# An antibody Fv against fructose PTS transporter subunit IIA

The target, fructose PTS transporter subunit IIA from Bacilli: MLEAQNILLGLHADSQERVIRAVVQRASEIGKINDVEKTIQAVLDREQESTTGFGKGVAIPHGKTDGVKEPVLMFAKLASAVEWKSLDDQPVDMLFMILVPDTAQSEHLQILAKLARRLMHQDFVDHLRDANSAESITSYIQEQLA

The starting antibody Fv: VH: QVQLQESGPGLVKPSETLSLTCTVSGFSVSEYLLHWVRQAPGKGLEWLGVIVIGDVSDYNTPFTSRLTISVDTSKNQFSLKLSSVTAADTAVYYCARQLSSGGLHWGQGTLVTVSS VL: EIVLTQSPDFQSVTPKEKVTITCRASQSVSSYLHWYQQKPDQSPKLLIKHATTLQSGIPSRFSGSGSGTDFTLTINSLEAEDAATYYCQQSDSTPFTFGQGTKLEIK

The predicted pose of the binder on its target:
């Protein structure tokens, strides 16, 4: 479930690790994380297996760990693009972060999968890149996933 | 090392269901966008569909009534079923993993012949 | 859906010549266009990703250019092993679509 508090606009960070840390910290502040450092490490470990740089300036970093209390979807727009080792060599200025407990069930995956499907369309990515407020982004994503 | 390998019967009778499995190694089927593409003998490439994270599929329009793509995370496999086949469905079938930006990394392909 | 039209359909080429293959999209695909090489009885092999990015292990004689609707694959100094069929593919939106292919033969 994506709410306005799950959205970070103008996030300042100069590396992939610092981006991941900032977003996991926000997820903790909204009550979704049991163990911040364990969750950060799970996302970083997943990134080392293969890049989550989806392309089109978008990444989908994610982690599955008992450091996560409840499934959570975070969205961030970065103040400046950050190197993500994307296979298209484009830096990332926008990301969705997906965090789930080790025991996650499949019902949350349907929403996340609809979102990933929408990311395959450039007009969806462009709309999010152009949007200026957490409320408009939340409303647009909710409309697109309905 | 990332590998994709298609398997299934090479011969299917008309009106029956074509069923193929893609076995992958070096990555998890639950973490990537996975595609099926086919190529009729001597013809071009035709995109069939994609399975998205969490078992959501998007099918090419001509196939929406006949095609099912599914995943088995416990076996690290995904599969294709195409019902009511005709000779027009004779092709080499490829599974593929989507790379970032949307380029594809292909399996070896398997020929399926639809003949009585 | 986005139609990709390649040109030429077929070309017979002398070794060491420069070869140019074009792909035109029916609407803008930004830079989400990719090039593949397919030899007989083999699966397609990704040469160029995202219009211009040469893939690891692909010889530097291959290059890609373009954006929007008009794209080009260039082979500088063709070699005999380059005889194959070449396809463009767009990933701007689903359904993913392919060009009809360009077959290159060696004279």
């Amino acid at each position: 479930m994506l709410e306005a508090q799950n959205i970070l606009l103008g996030l300042h960070a100069d590396s992939q690790e610092r981006v991941i840390r900032a977003v996991v910290q926000r997820a903790s502040e909204i009550g979704k994380i049991n163990d911040v450092e364990k969750t950060i490490q799970a996302v970083l470990d997943r990134e080392q297996e293969s890049t989550t740089g989806f392309g089109k300036g978008v990444a989908i970093p994610h982690g599955k760990t008992d450091g996560v209390k409840e499934p959570v979807l975070m969205f961030a727009k970065l103040a400046s693009a950050v190197e993500w080792k994307s296979l298209d060599d484009q830096p990332v200025d926008m990301l969705f972060m997906i965090l789930v407990p080790d025991t996650a069930q499949s019902e949350h995956l349907q929403i996340l999968a609809k979102l990933a499907r929408r990311l395959m369309h450039q007009d969806f990515v462009d709309h999010l890149r152009d949007a200026n407020s957490a409320e408009s982004i939340t409303s647009y994503i909710q409309e697109q996933l309905a | 090392q990332v590998q994709l390998q298609e398997s299934g019967p090479g011969l299917v009778k008309p009106s029956e269901t074509l069923s193929l499995t893609c076995t992958v190694s070096g990555f998890s089927v639950s973490e990537y966008l996975l595609h099926w593409v086919r190529q009729a003998p001597g013809k071009g490439l035709e995109w069939l569909g994609v399975i998205v994270i969490g078992d959501v599929s998007d099918y090419n329009t001509p196939f929406t009534s006949r095609l099912t793509i599914s995943v088995d995370t416990s076996k690290n496999q995904f599969s294709l079923k195409l019902s009511s086949v005709t000779a027009a469905d004779t092709a080499v079938y490829y599974c593929a993993r989507q790379l970032s930006s949307g380029g594809l990394h292909w399996g070896q392909g398997t020929l399926v012949t639809v003949s009585s | 859906e986005i139609v990709l039209t390649q040109s030429p359909d077929f070309q017979s080429v002398t070794p060491k010549e420069k070869v140019t293959i074009t792909c035109r999209a029916s609407q803008s695909v930004s830079s989400y266009l990719h090039w593949y090489q397919q030899k007989p009885d083999q699966s397609p092999k990704l040469l160029i990703k995202h219009a211009t990015t040469l893939q690891s292990g692909i010889p530097s004689r291959f290059s890609g250019s373009g954006s929007g609707t008009d794209f080009t694959l260039t082979i500088n100094s063709l070699e005999a092993e380059d005889a194959a069929t070449y396809y463009c593919q767009q990933s701007d939106s689903t359904p993913f679509t392919f060009g009809q292919g360009t077959k290159l033969e060696i004279k």

The site combines helical and loop surfaces. Target L112, A113, A116, R117 and M120 form a helical stretch, followed by H121 in a loop and the helical residues Q122, D123 and D126. Target loops supply F54, I60 and L87, while R46 lies in another helix and H62 in a strand.

Residues are numbered sequentially along each chain, without an antibody numbering scheme. All structures and binding effects described here are inferred by computation, and none has been measured. Each mutant is made from and compared with the parent, meaning the best design up to that point.

## The heavy-chain loops around target F54 and R46

The first mutant carries three heavy-chain swaps: L to H at position 33 in CDR-H1, and G to D at position 54 and S to T at position 57, both in CDR-H2. It comes out far ahead in the prediction and becomes the parent.

Heavy-chain L33 lies against target F54 and M120, whereas H33 lies against F54 and L87. Heavy-chain G54 has no lasting contact, but D54 forms a salt bridge with target R46, hydrogen bonds to H62 and touches L112. Heavy-chain position 57 keeps its backbone hydrogen bond to target R117. The pose also shifts, bringing heavy-chain V52 onto target M120 and heavy-chain I53 onto target F54. The new carboxylate is a plausible contributor, but this mutant cannot divide the credit among its swaps.

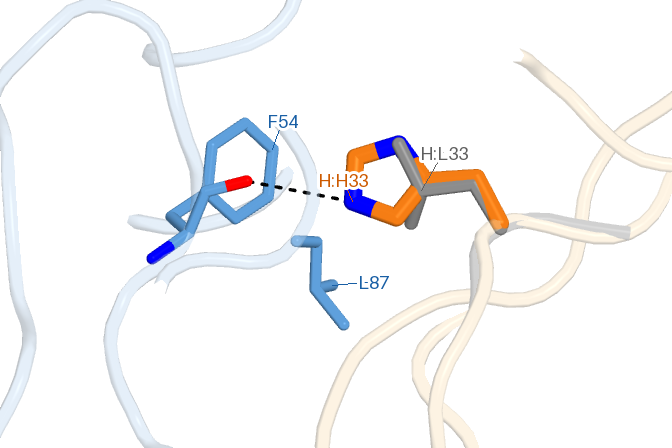
L to H at heavy-chain position 33, with the old binder laid onto the new pose, the old side chain in gray, the new one in orange, and target F54 and L87 in blue. Here and below, any dashes link polar atoms that lie close in one sampled model; only those that persist from model to model count as bonds in the text.

## CDR-L3 and CDR-H1

In CDR-L3, the swap is D to Y at light-chain position 92. The result is a large predicted gain, and the tyrosine is carried forward. Both residues rest against target Q122 and share a backbone-to-backbone hydrogen bond with it, so the direct contacts do not explain the gain. An aromatic ring may cover the glutamine better, and it removes a negative charge from the neighborhood of target D123 and D126. Elsewhere, the hydrogen bond to target H121 passes from light-chain T94 to S93, and heavy-chain I53 trades target T52 for I60.

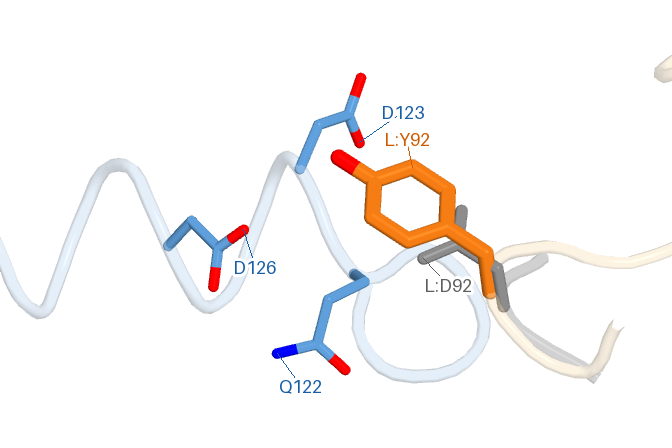
D to Y at light-chain position 92, with target Q122, D123 and D126.

Swapping Y to L at heavy-chain position 32 leaves the modelled interaction about the same, and the parent stays. This CDR-H1 tyrosine only grazes target L87 and D89, and the leucine only grazes L87. Neither side chain appears to contribute much to the interface.

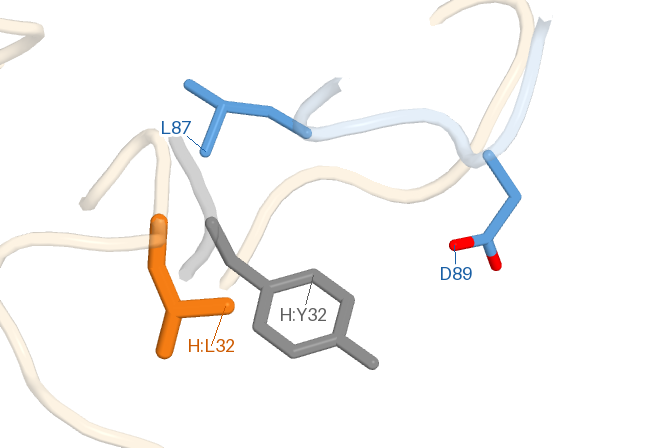
Y to L at heavy-chain position 32, with target L87 and D89.

The mutant with S to L at light-chain position 93 is roughly level with the parent in the prediction and is not kept. The serine's hydrogen bond to target H121 gives way to a nonpolar contact with the same residue. Light-chain T94 picks up a hydrogen bond to that histidine, which may make up for the one lost.

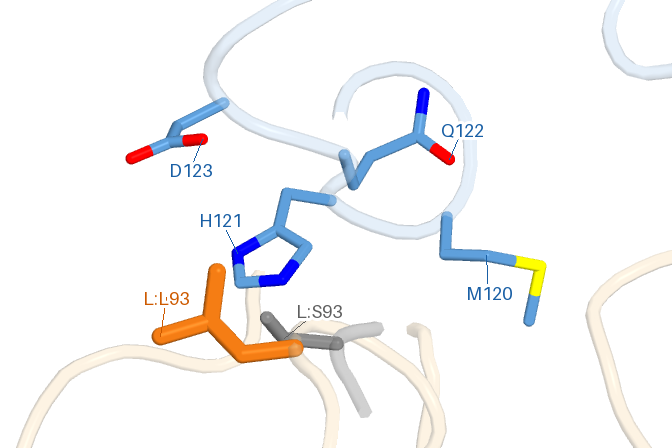
S to L at light-chain position 93, with target M120, H121, Q122 and D123.

## CDR-H2 and neighboring heavy-chain H33

With D to K at heavy-chain position 54, the modelled interaction gets much weaker. The aspartate engages target R46, H62 and L112, while the lysine settles against none of them. A positive side chain cannot replace a carboxylate as the arginine's partner, and repulsion probably turns it away. The parent keeps its aspartate.

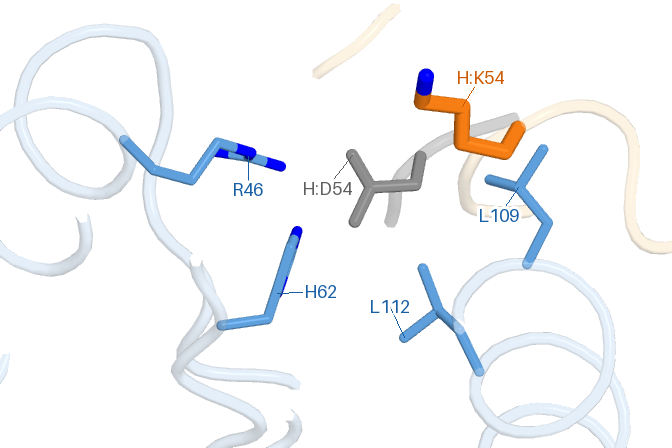
D to K at heavy-chain position 54, with target R46, H62, L109 and L112.

V to F at heavy-chain position 52 gives a poorer predicted binder, so the parent is unchanged. The valine sits against target F54 and M120, and the phenylalanine keeps both and also reaches A116. Around it, heavy-chain V50 and D58 lose touch with target M120, light-chain F96 gains that contact, and heavy-chain I53 comes off target L87. The rigid ring may crowd its neighbors at a cost greater than its extra reach is worth.

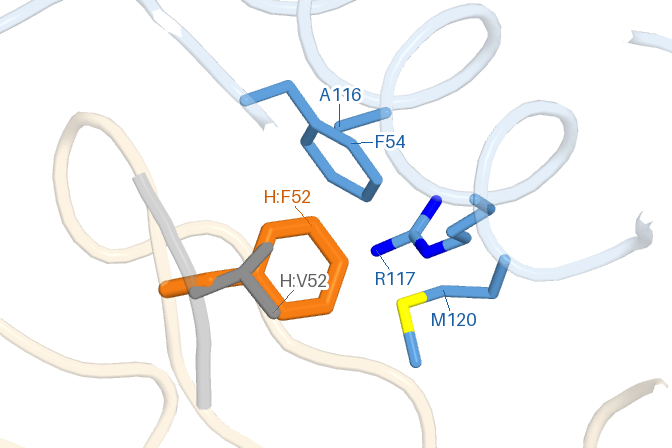
V to F at heavy-chain position 52, with target F54, A116, R117 and M120.

The swap of D to Q at heavy-chain position 54 is strongly disfavored by the calculation and is dropped. Glutamine still touches target L112, but it makes neither the salt bridge with R46 nor the hydrogen bond to H62. Since a neutral polar residue also falls far behind, repulsion alone is unlikely to account for the lysine result. Both mutants suggest that the aspartate's own polar contacts matter.

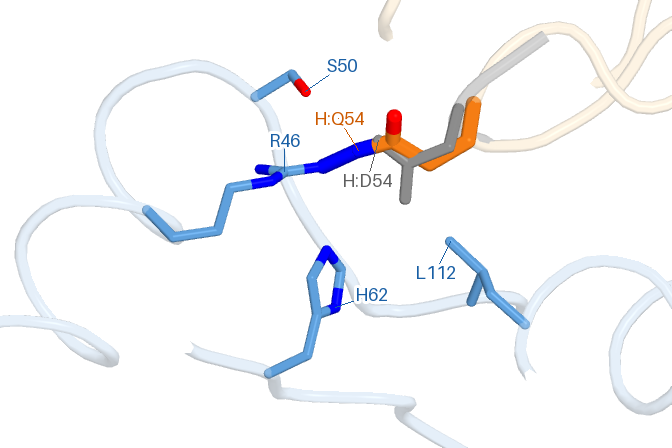
D to Q at heavy-chain position 54, with target R46, S50, H62 and L112.

V to A at heavy-chain position 56 brings a large predicted loss, and the valine stays. Its branched side chain lies along the target helix at A113, A116 and R117, whereas alanine only brushes A113 and A116. With such small side chains on the target, the binder probably has to supply the bulk that closes the gap.

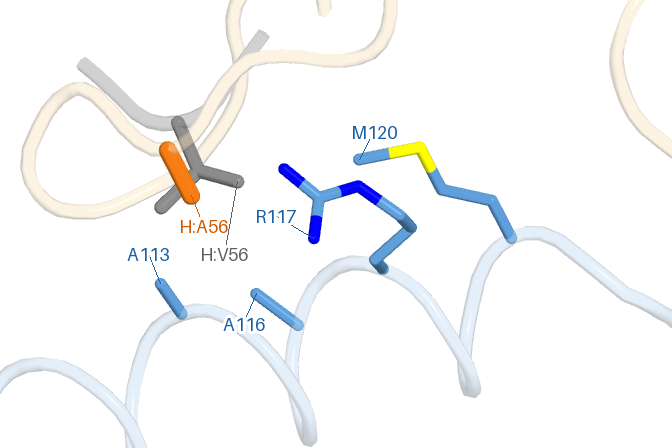
V to A at heavy-chain position 56, with target A113, A116, R117 and M120.

The mutant carrying H to D at heavy-chain position 33 comes out far behind in the prediction and is set aside. The histidine hydrogen bonds to the backbone of target F54 and lies against F54 and L87. Aspartate holds no stable contact, and heavy-chain I53 also loses target L87. A short, charged side chain seems ill suited to this nonpolar patch, where histidine offers both a flat ring and a hydrogen bond.

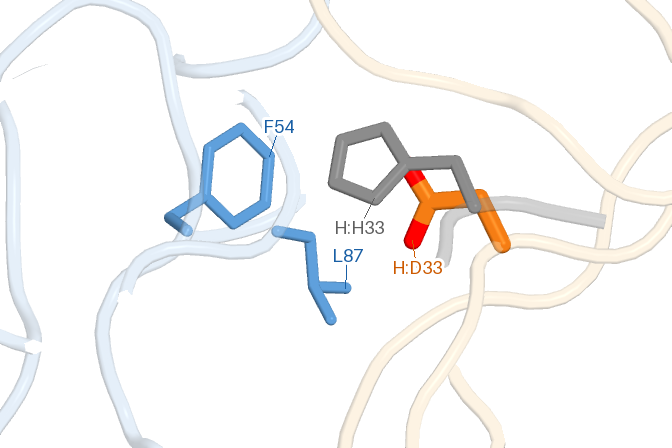
H to D at heavy-chain position 33, with target F54 and L87.

## CDR-L3 along target H121 to D126

Y to I at light-chain position 92 is disfavored by the calculation, leaving the parent in place. Isoleucine keeps the backbone hydrogen bond and side-chain contact with target Q122, and its backbone adds a hydrogen bond to target K56. However, light-chain Y32 no longer rests against target Q122, and heavy-chain V56 loses target R117. A branched aliphatic residue may fit around the glutamine less well than tyrosine does.

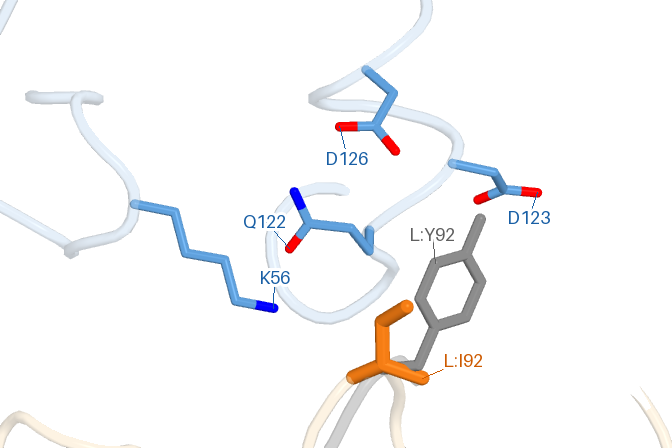
Y to I at light-chain position 92, with target K56, Q122, D123 and D126.

For Y to A at light-chain position 92, the outcome is a predicted loss, and the swap is not kept. The backbone still bonds to target Q122 and now also to K56, but the side-chain contact with Q122 is gone. So is the hydrogen bond from light-chain S93 to target H121. Backbone bonds apparently do not replace what the tyrosine provides.

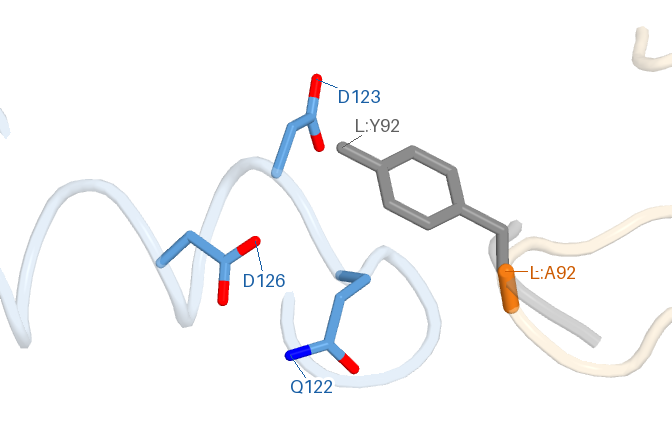
Y to A at light-chain position 92, with target Q122, D123 and D126.

Swapping Y to R at light-chain position 92 makes a much poorer predicted binder, so the tyrosine remains. Arginine preserves both contacts with target Q122 and adds salt bridges to D123 and D126, while heavy-chain V56 loses target R117. These contacts do not readily explain so large a loss. One possibility is that the salt bridges fail to repay the cost of stripping water from the charges and fixing a long side chain in place.

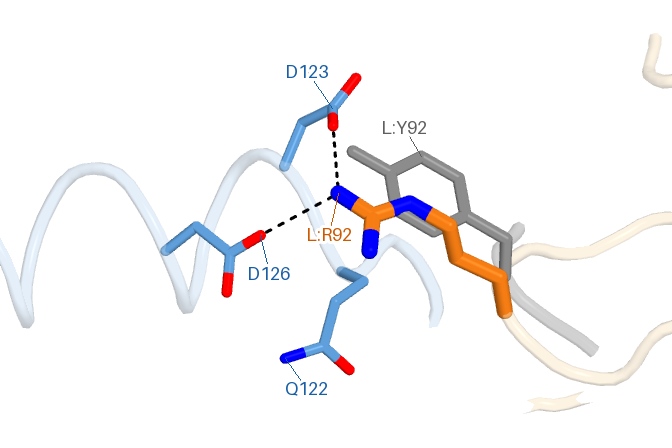
Y to R at light-chain position 92, with target Q122, D123 and D126.

After S to D at light-chain position 93, the modelled interaction is far weaker, and the parent stands. Aspartate keeps the hydrogen bond to target H121, lies against that residue and adds a hydrogen bond to the backbone of target Q122. It also puts a negative charge close to target D123. Since neutral leucine is tolerated in place of the serine, the charge is the likely problem.

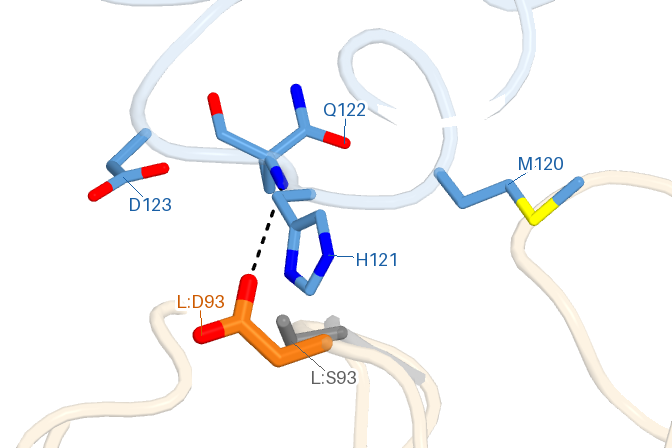
S to D at light-chain position 93, with target M120, H121, Q122 and D123.

## The loops around target F54, M120 and Q122

V to L at heavy-chain position 52 comes out ahead in the prediction, and this mutant becomes the parent. Leucine retains the valine's contacts with target F54 and M120 and adds A116. Light-chain F96 meets target M120 as heavy-chain V50 and D58 leave it, and heavy-chain D58 now touches target R117.

Much of this also happens with phenylalanine. With leucine, however, heavy-chain I53 stays on target L87, and light-chain T94 gains a hydrogen bond to target H121. The smaller, more flexible leucine may fill the space with less disturbance.

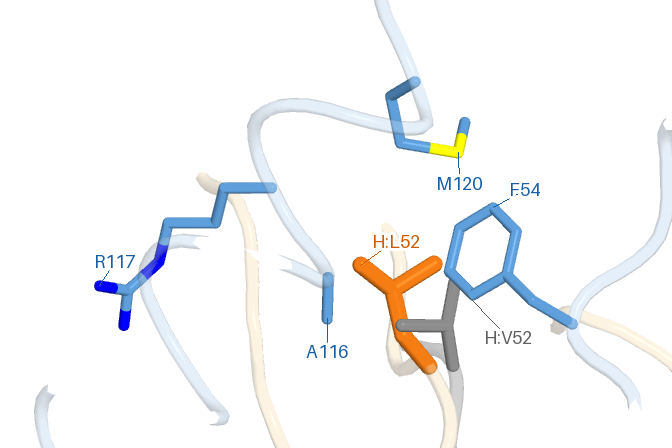
V to L at heavy-chain position 52, with target F54, A116, R117 and M120.

Another mutant combines S to A at heavy-chain position 30, I to T at heavy-chain position 53 and Y to H at light-chain position 92. Together they give a large predicted loss, and none is carried forward.

Heavy-chain S30, in CDR-H1, only skims target S50 and L87, and the alanine skims just S50. Heavy-chain I53 nestles against target F54, I60 and L87, whereas threonine makes only glancing contact with target R46, T51, F54 and A116. Light-chain H92 keeps the tyrosine's contacts with target Q122, though light-chain S93 loses its hydrogen bond to target H121. The loss of the isoleucine's nonpolar contacts is the most visible change, but no swap is tested alone here.

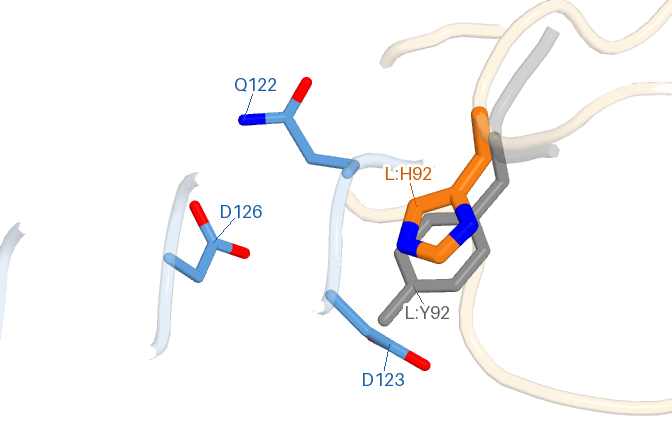
Y to H at light-chain position 92, with target Q122, D123 and D126.

## The whole interface

The best design of the series: VH: QVQLQESGPGLVKPSETLSLTCTVSGFSVSEYHLHWVRQAPGKGLEWLGVILIDDVTDYNTPFTSRLTISVDTSKNQFSLKLSSVTAADTAVYYCARQLSSGGLHWGQGTLVTVSS VL: EIVLTQSPDFQSVTPKEKVTITCRASQSVSSYLHWYQQKPDQSPKLLIKHATTLQSGIPSRFSGSGSGTDFTLTINSLEAEDAATYYCQQSYSTPFTFGQGTKLEIK

It differs from the start by heavy-chain H33, L52, D54 and T57 and light-chain Y92. It is a far better predicted binder than the starting Fv, and its interface is modelled with confidence.

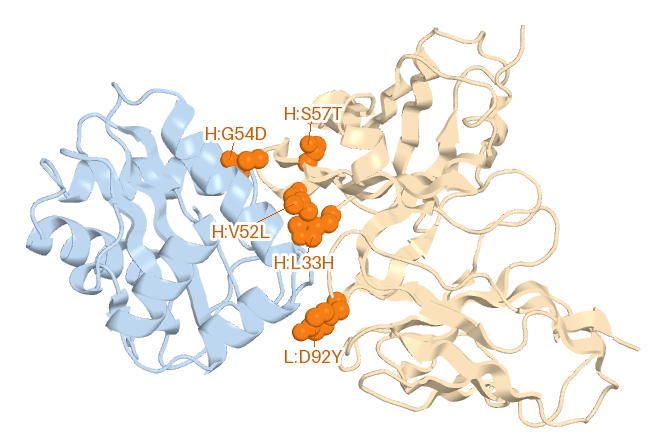
The whole final complex, with the target in pale blue, the binder in pale orange and the side chains that differ from the start as orange spheres.

## What the target wants from a binder

The predictions favor nonpolar side chains of moderate size in CDR-H2. At heavy-chain position 52, facing target F54, A116 and M120, leucine does better than valine, and phenylalanine does worse. Heavy-chain position 56 favors valine over alanine against the target helix. Heavy-chain I53 covers target F54, I60 and L87 and is probably worth keeping, although its effect is not isolated.

Beside this patch, the calculation strongly favors aspartate at heavy-chain position 54, paired with target R46 and H62, and histidine at heavy-chain position 33, against target F54 and L87. Heavy-chain T57 bonds to target R117 through its backbone, and the value of its side chain is unresolved. At light-chain position 92, tyrosine is the favored partner for target Q122 among those tried. Light-chain position 93 accepts serine or leucine, and heavy-chain position 32 accepts tyrosine or leucine.

The predictions argue against neutralizing or reversing the charge at heavy-chain position 54, putting aspartate at heavy-chain position 33 or light-chain position 93, and putting aspartate or arginine at light-chain position 92. Along CDR-L3 they favor neutral side chains at both tested positions, even where a charged one adds hydrogen bonds or salt bridges.